Q: Which surface of the target does this antibody Fv cover? The target is a PRC-barrel domain containing protein from Halobacteria, or possibly one domain of it.

Target: MAATLTDDEVGKTVVDAEQKELGIVAKVDGGRAYVDPNPSVAEHVMAAVGWEGEDEEDYLVTEDMIASVGDEIVLQGDL

Starting design: VH: QVQLVQSGAEVKKPGASVKVSCKASGYTFTKRRMHWVRQAPGQGLEWMGYIFNDDNGAKYNEKFRGKATMTSDTSASTAYMELSSLRSDDTAVYYCARRGGGVYGFAYWGQGTTVTVSS VL: DIVMTQSPSTLSASVGDRVTITCKASQDAEQSLAWYQQKPGKAPKLLISDVTKLQSGVPSRFSGSGSGTEFTLTISSLQPDDFATYFCQQYRTLKYTFGQGTKLEIK

A: It covers the strand residues around A26, K27 and D36, the loop at P39, and an acidic loop running from E54 to D58. Binder residues carry VH or VL, the rest belong to the target, and numbering is sequential along each chain. Every structure and outcome here is computed, with no binding measured.

Q: Taking the best design so far as the parent each time, what does VH R99S do?

A: Predicted affinity is lower. VH R99, in CDR-H3, forms salt bridges with target D36 and E57. Serine is short and uncharged, so it probably cannot replace them, and the mutant has no reliable placement on the target.

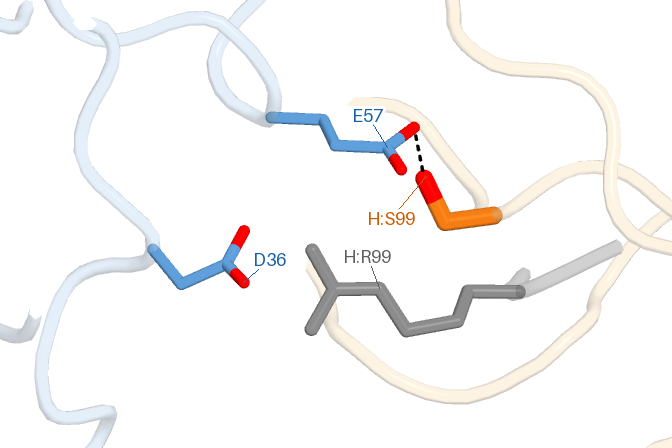
VH R99S beside target D36 and E57, with the old side chain gray, the new one orange and target residues blue. The close-ups each come from a single predicted structure, whose polar contacts are dashed; the description keeps to bonds found in a majority of the models.

Q: What about VH G57W, in CDR-H2?

A: It comes out far ahead in the prediction and becomes the parent. Glycine makes no lasting contact, whereas tryptophan lies against target V10 and K27. VL L94 also gains contact with target V10 and G11. The large ring likely covers nonpolar surface that glycine leaves open.

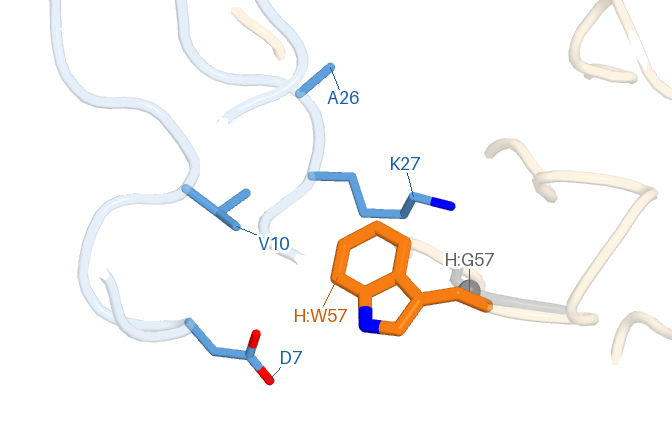
VH G57W with target D7, V10, A26 and K27.

Q: And VH Y108F?

A: Predicted affinity is about the same, so the parent stays. Neither ring at this CDR-H3 position keeps contact with the target, which may be why the hydroxyl matters little.

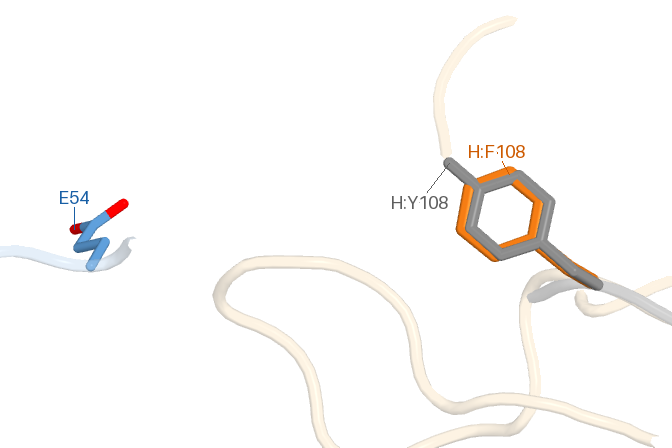
VH Y108F with target E54.

Q: How does VH D55R fare together with VL S32V?

A: The pair falls far behind in the prediction, with no dependable pose. In the parent, VH D55 pairs with target K27 despite lying near the acidic D29, and VL S32 grazes target P39. Arginine might suit D29, but it gives up the salt bridge and may repel K27. Neither mutation appears alone, so the loss cannot be assigned.

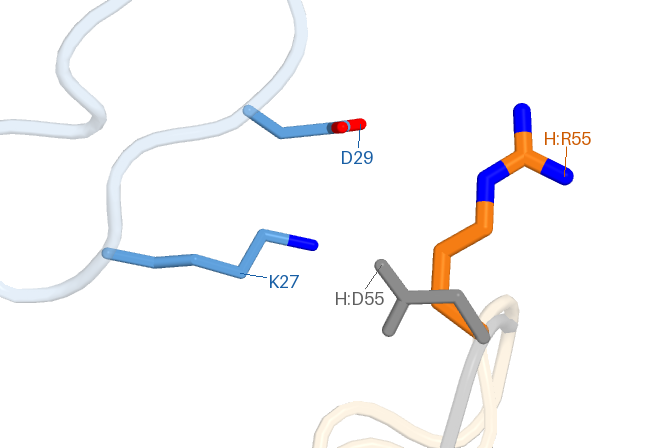
VH D55R, laid onto the parent's pose, with target K27 and D29.

Q: What happens with VH R99K plus VH Y104L?

A: The mutant is level with the parent in the prediction and is not kept. Lysine retains the salt bridge to target D36 but only rests against E57. Leucine loses tyrosine's hydrogen bond to the target P37 backbone and lies along P37, N38 and P39. VH Y50 and VH K59 gain packing against target A26 and V10, respectively, so gains may offset losses.

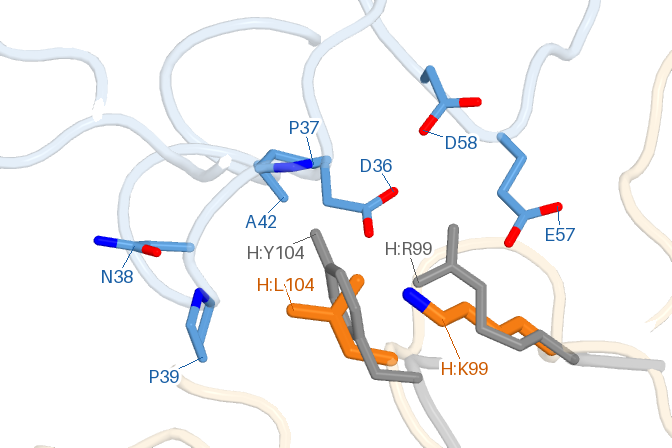
VH R99K and VH Y104L with target D36, P37, N38, P39 and E57.

Q: What does the charge reversal VL E30K do?

A: It leaves predicted affinity essentially unchanged, and the parent stands. The CDR-L1 glutamate sits near the like charge of target E21, and lysine turns that into a salt bridge. The contacts do not explain why no gain follows.

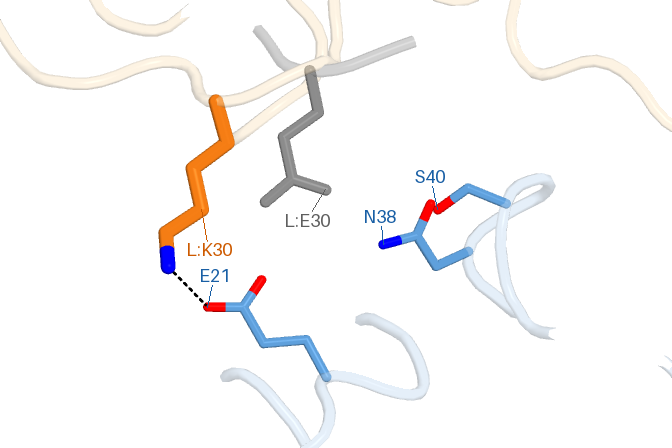
VL E30K with target E21, N38 and S40.

Q: And its neighbour, VL Q31L?

A: The prediction is about even, so glutamine stays. It only brushes target P39 and S40, while leucine settles against S40, apparently too small a change to matter.

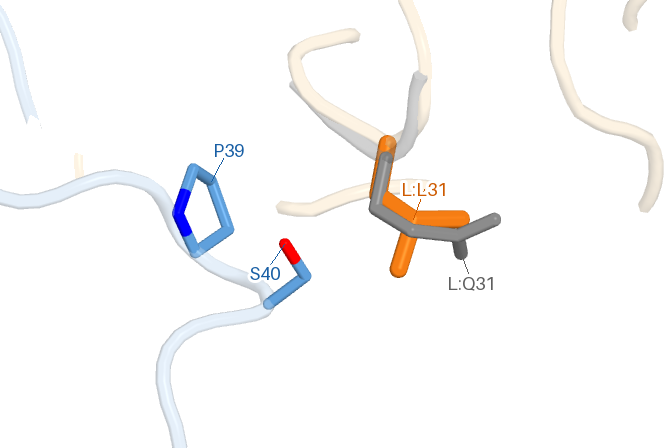
VL Q31L with target P39 and S40.

Q: What comes of VH Y50W?

A: It comes out behind in the prediction. The CDR-H2 tyrosine hydrogen-bonds to the backbone of target A26. Tryptophan presses against A26 without that bond, which suggests that a well-placed hydroxyl is worth more here than a larger ring.

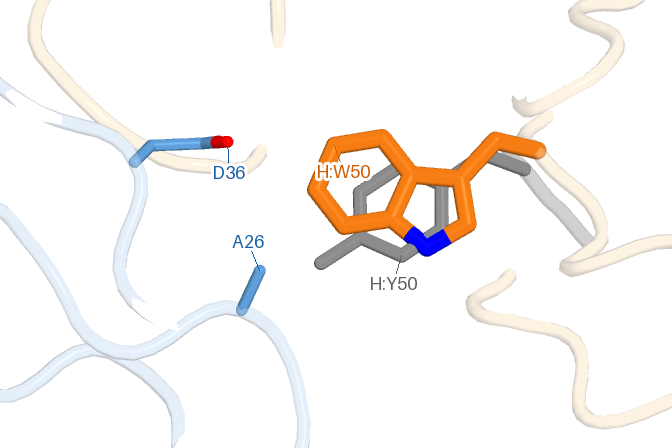
VH Y50W with target A26 and D36.

Q: How about VL R92W, in CDR-L3?

A: This mutant has lower predicted affinity. Arginine's salt bridge with target E21 gives way to packing against E21 and N38, and VL L94 loses contact with target A26. A neutral ring is probably a poorer partner for the carboxylate.

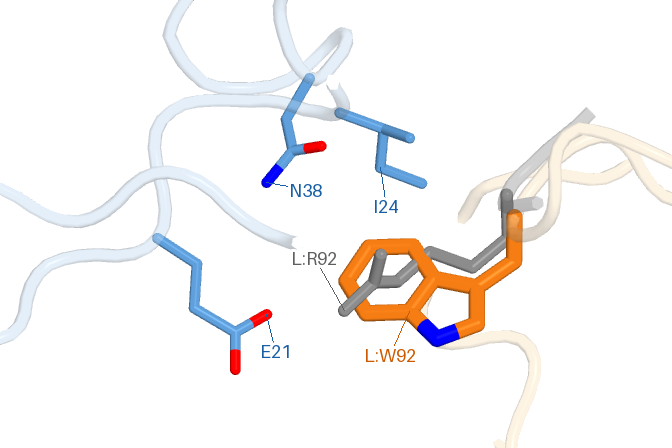
VL R92W with target E21, I24 and N38.

Q: What does VH Y104P do?

A: Predicted affinity holds about steady, and the mutation is not adopted. Proline keeps contact with target P39 but loses both the hydrogen bond and the packing at P37. Elsewhere, VH R32 gains a salt bridge with target D55, and VH K59 meets target V10 as VL L94 leaves it. These shifts may compensate.

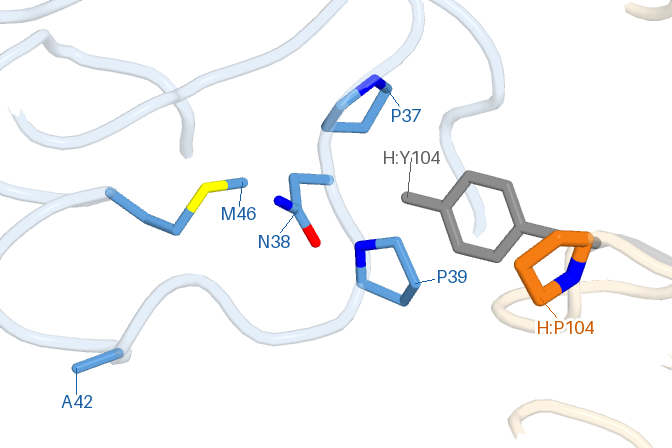
VH Y104P with target P37, N38, P39, A42 and M46.

Q: And VH R99H combined with VL R92G?

A: Together they come out behind in the prediction. Histidine hydrogen-bonds to target E57 in place of the salt bridges to D36 and E57. Glycine gives up the bridge to target E21 and scarcely reaches I24. VH Y104 also loses its bond to target P37, though VH K59 gains contact with V10. Removing positive charge from this acidic interface is a plausible cause, but each mutation's share is unknown.

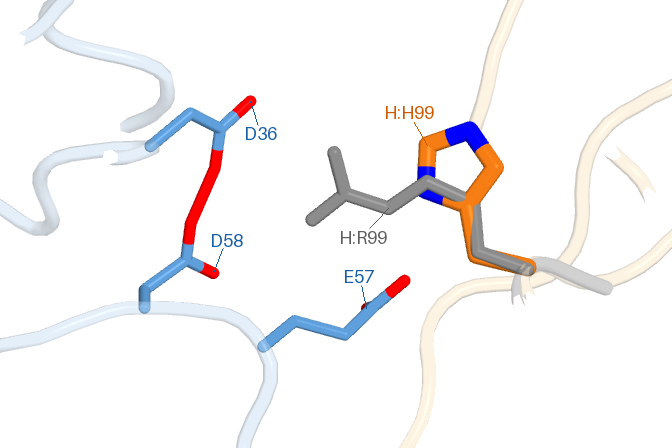
VH R99H with target D36, E57 and D58.

Q: What about VH R32K, in CDR-H1?

A: It roughly ties in the prediction, leaving the parent in place. The hydrogen bond moves from the backbone of target E54 to that of target D55, and lysine lies against that residue and E57. VH R33 loses its packing against E57. The acidic loop seems to accept either long, basic side chain.

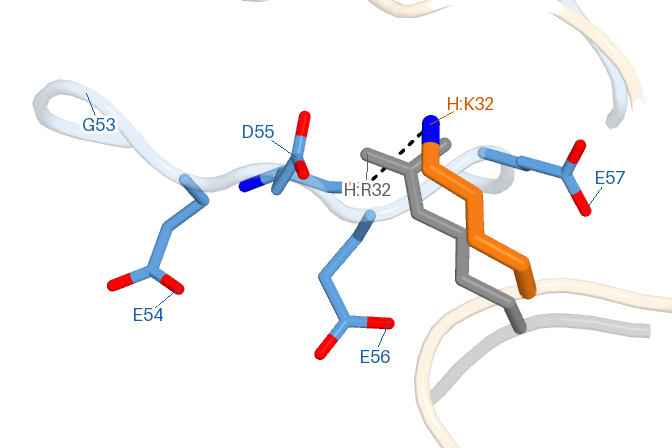
VH R32K with target G53, E54, D55, E56 and E57.

Q: How does VL Q31I compare?

A: Predicted affinity is higher, and this mutant becomes the parent. Isoleucine sits against both target P39 and S40, which glutamine only skims. VL E30 gains a hydrogen bond to S40 and is no longer close to target E21, while VH R99 loses packing against E57. Since leucine packs only against S40 and brings no gain, branching near the backbone may matter more than hydrophobicity alone.

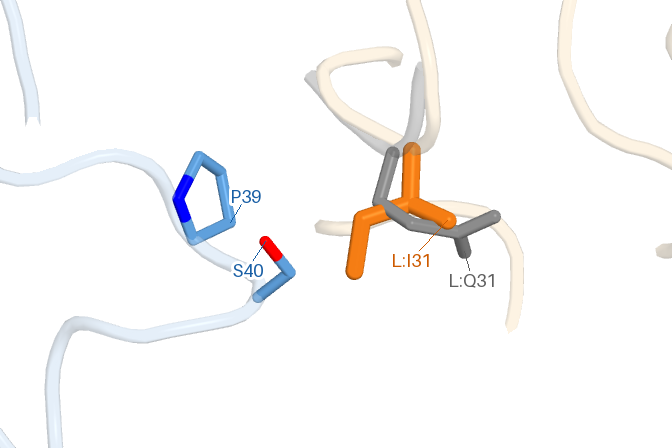
VL Q31I with target P39 and S40.

Q: What follows from VH R32Y with VH Y104H?

A: The pair comes out ahead in the prediction, and both are carried forward. In the parent, VH R32 rests against target D55 and E57; tyrosine lies against E56 and E57. Histidine keeps the bond to the target P37 backbone and the contact with P39, sheds packing on P37 and A42, and adds a hydrogen bond to D36.

Nearby, VH K31 gains packing and a backbone-to-backbone hydrogen bond with target E56. VH R99 regains packing against E57, while VL L94 loses A26. The new polar contacts plausibly suit this acidic patch, but neither mutation can be credited separately.

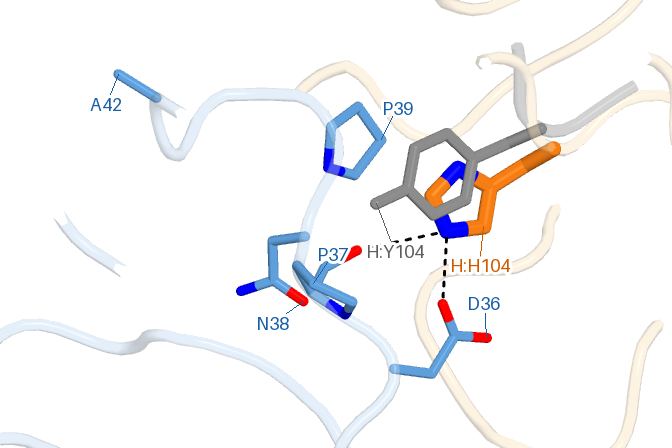
VH Y104H with target D36, P37, N38, P39 and A42.

Q: What does VH R33E do?

A: Predicted affinity is far lower, and no convincing pose emerges. VH R33 forms salt bridges with target D36, E57 and D58, as well as packing and a backbone hydrogen bond with E57. Glutamate would put a negative charge into that cluster and is likely repelled.

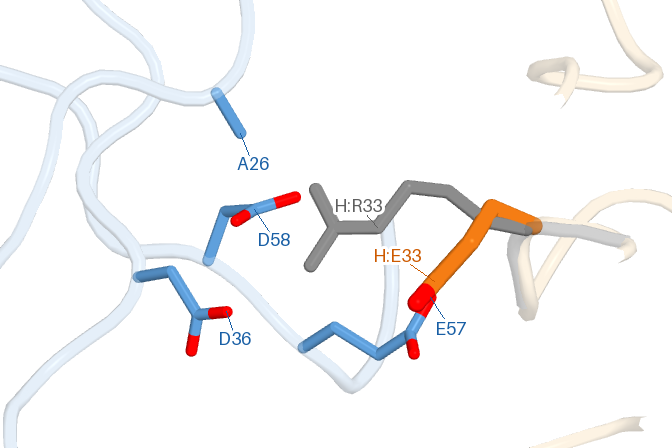
VH R33E, laid onto the parent's pose, with target A26, D36, E57 and D58.

Q: And VH T30L with VH R33K?

A: There is little change in predicted affinity, so the parent is retained. Lysine keeps the backbone bond to target E57 and the salt bridges to E57 and D58, but loses the D36 bridge and the packing on E57. Either residue at VH 30 just grazes target D55. Keeping the positive charge at VH 33 appears sufficient in this pairing.

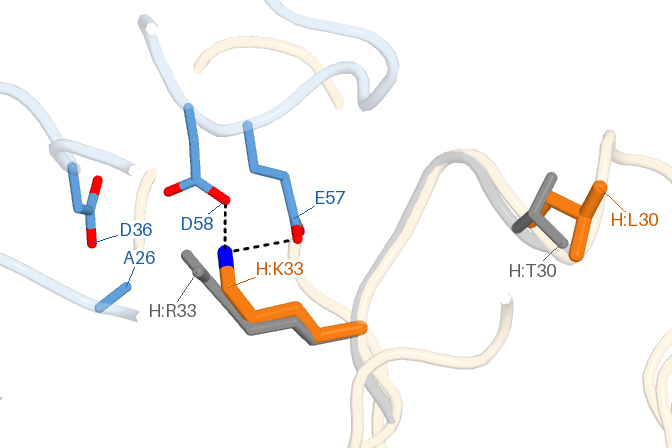
VH R33K and VH T30L with target A26, D36, E57 and D58.

Q: Which design ranks highest overall?

A: The one carrying VH R32Y, VH G57W, VH Y104H and VL Q31I, which comes out far ahead of the start in the prediction.

Its sequence is: VH: QVQLVQSGAEVKKPGASVKVSCKASGYTFTKYRMHWVRQAPGQGLEWMGYIFNDDNWAKYNEKFRGKATMTSDTSASTAYMELSSLRSDDTAVYYCARRGGGVHGFAYWGQGTTVTVSS VL: DIVMTQSPSTLSASVGDRVTITCKASQDAEISLAWYQQKPGKAPKLLISDVTKLQSGVPSRFSGSGSGTEFTLTISSLQPDDFATYFCQQYRTLKYTFGQGTKLEIK

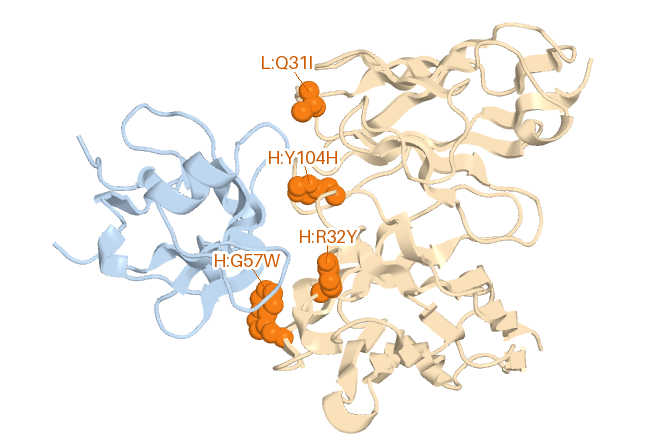
The whole final complex, with the target pale blue, the binder pale orange and side chains that differ from the start as orange spheres.

Q: What does this target want from a binder?

A: The predictions favor positive charge at VH 33 and VH 99, facing target D36, E57 and, for VH 33, D58. Arginine serves at both, and lysine is tolerated at each within a double mutant. They also favor arginine at VL 92 opposite target E21, and tyrosine at VH 50 for the A26 backbone.

Around those polar contacts, they favor tryptophan at VH 57 against target V10 and K27, and isoleucine at VL 31 against P39 and S40. VH 104 accepts varied side chains that reach P39, and histidine there, together with tyrosine at VH 32, raises predicted affinity.

They argue against an acid at VH 33, a small neutral residue at VH 99, and trading the polar contacts of VH 50 or VL 92 for tryptophan's bulk. Keeping VH D55 opposite target K27 also looks prudent, though that rests on a double mutant.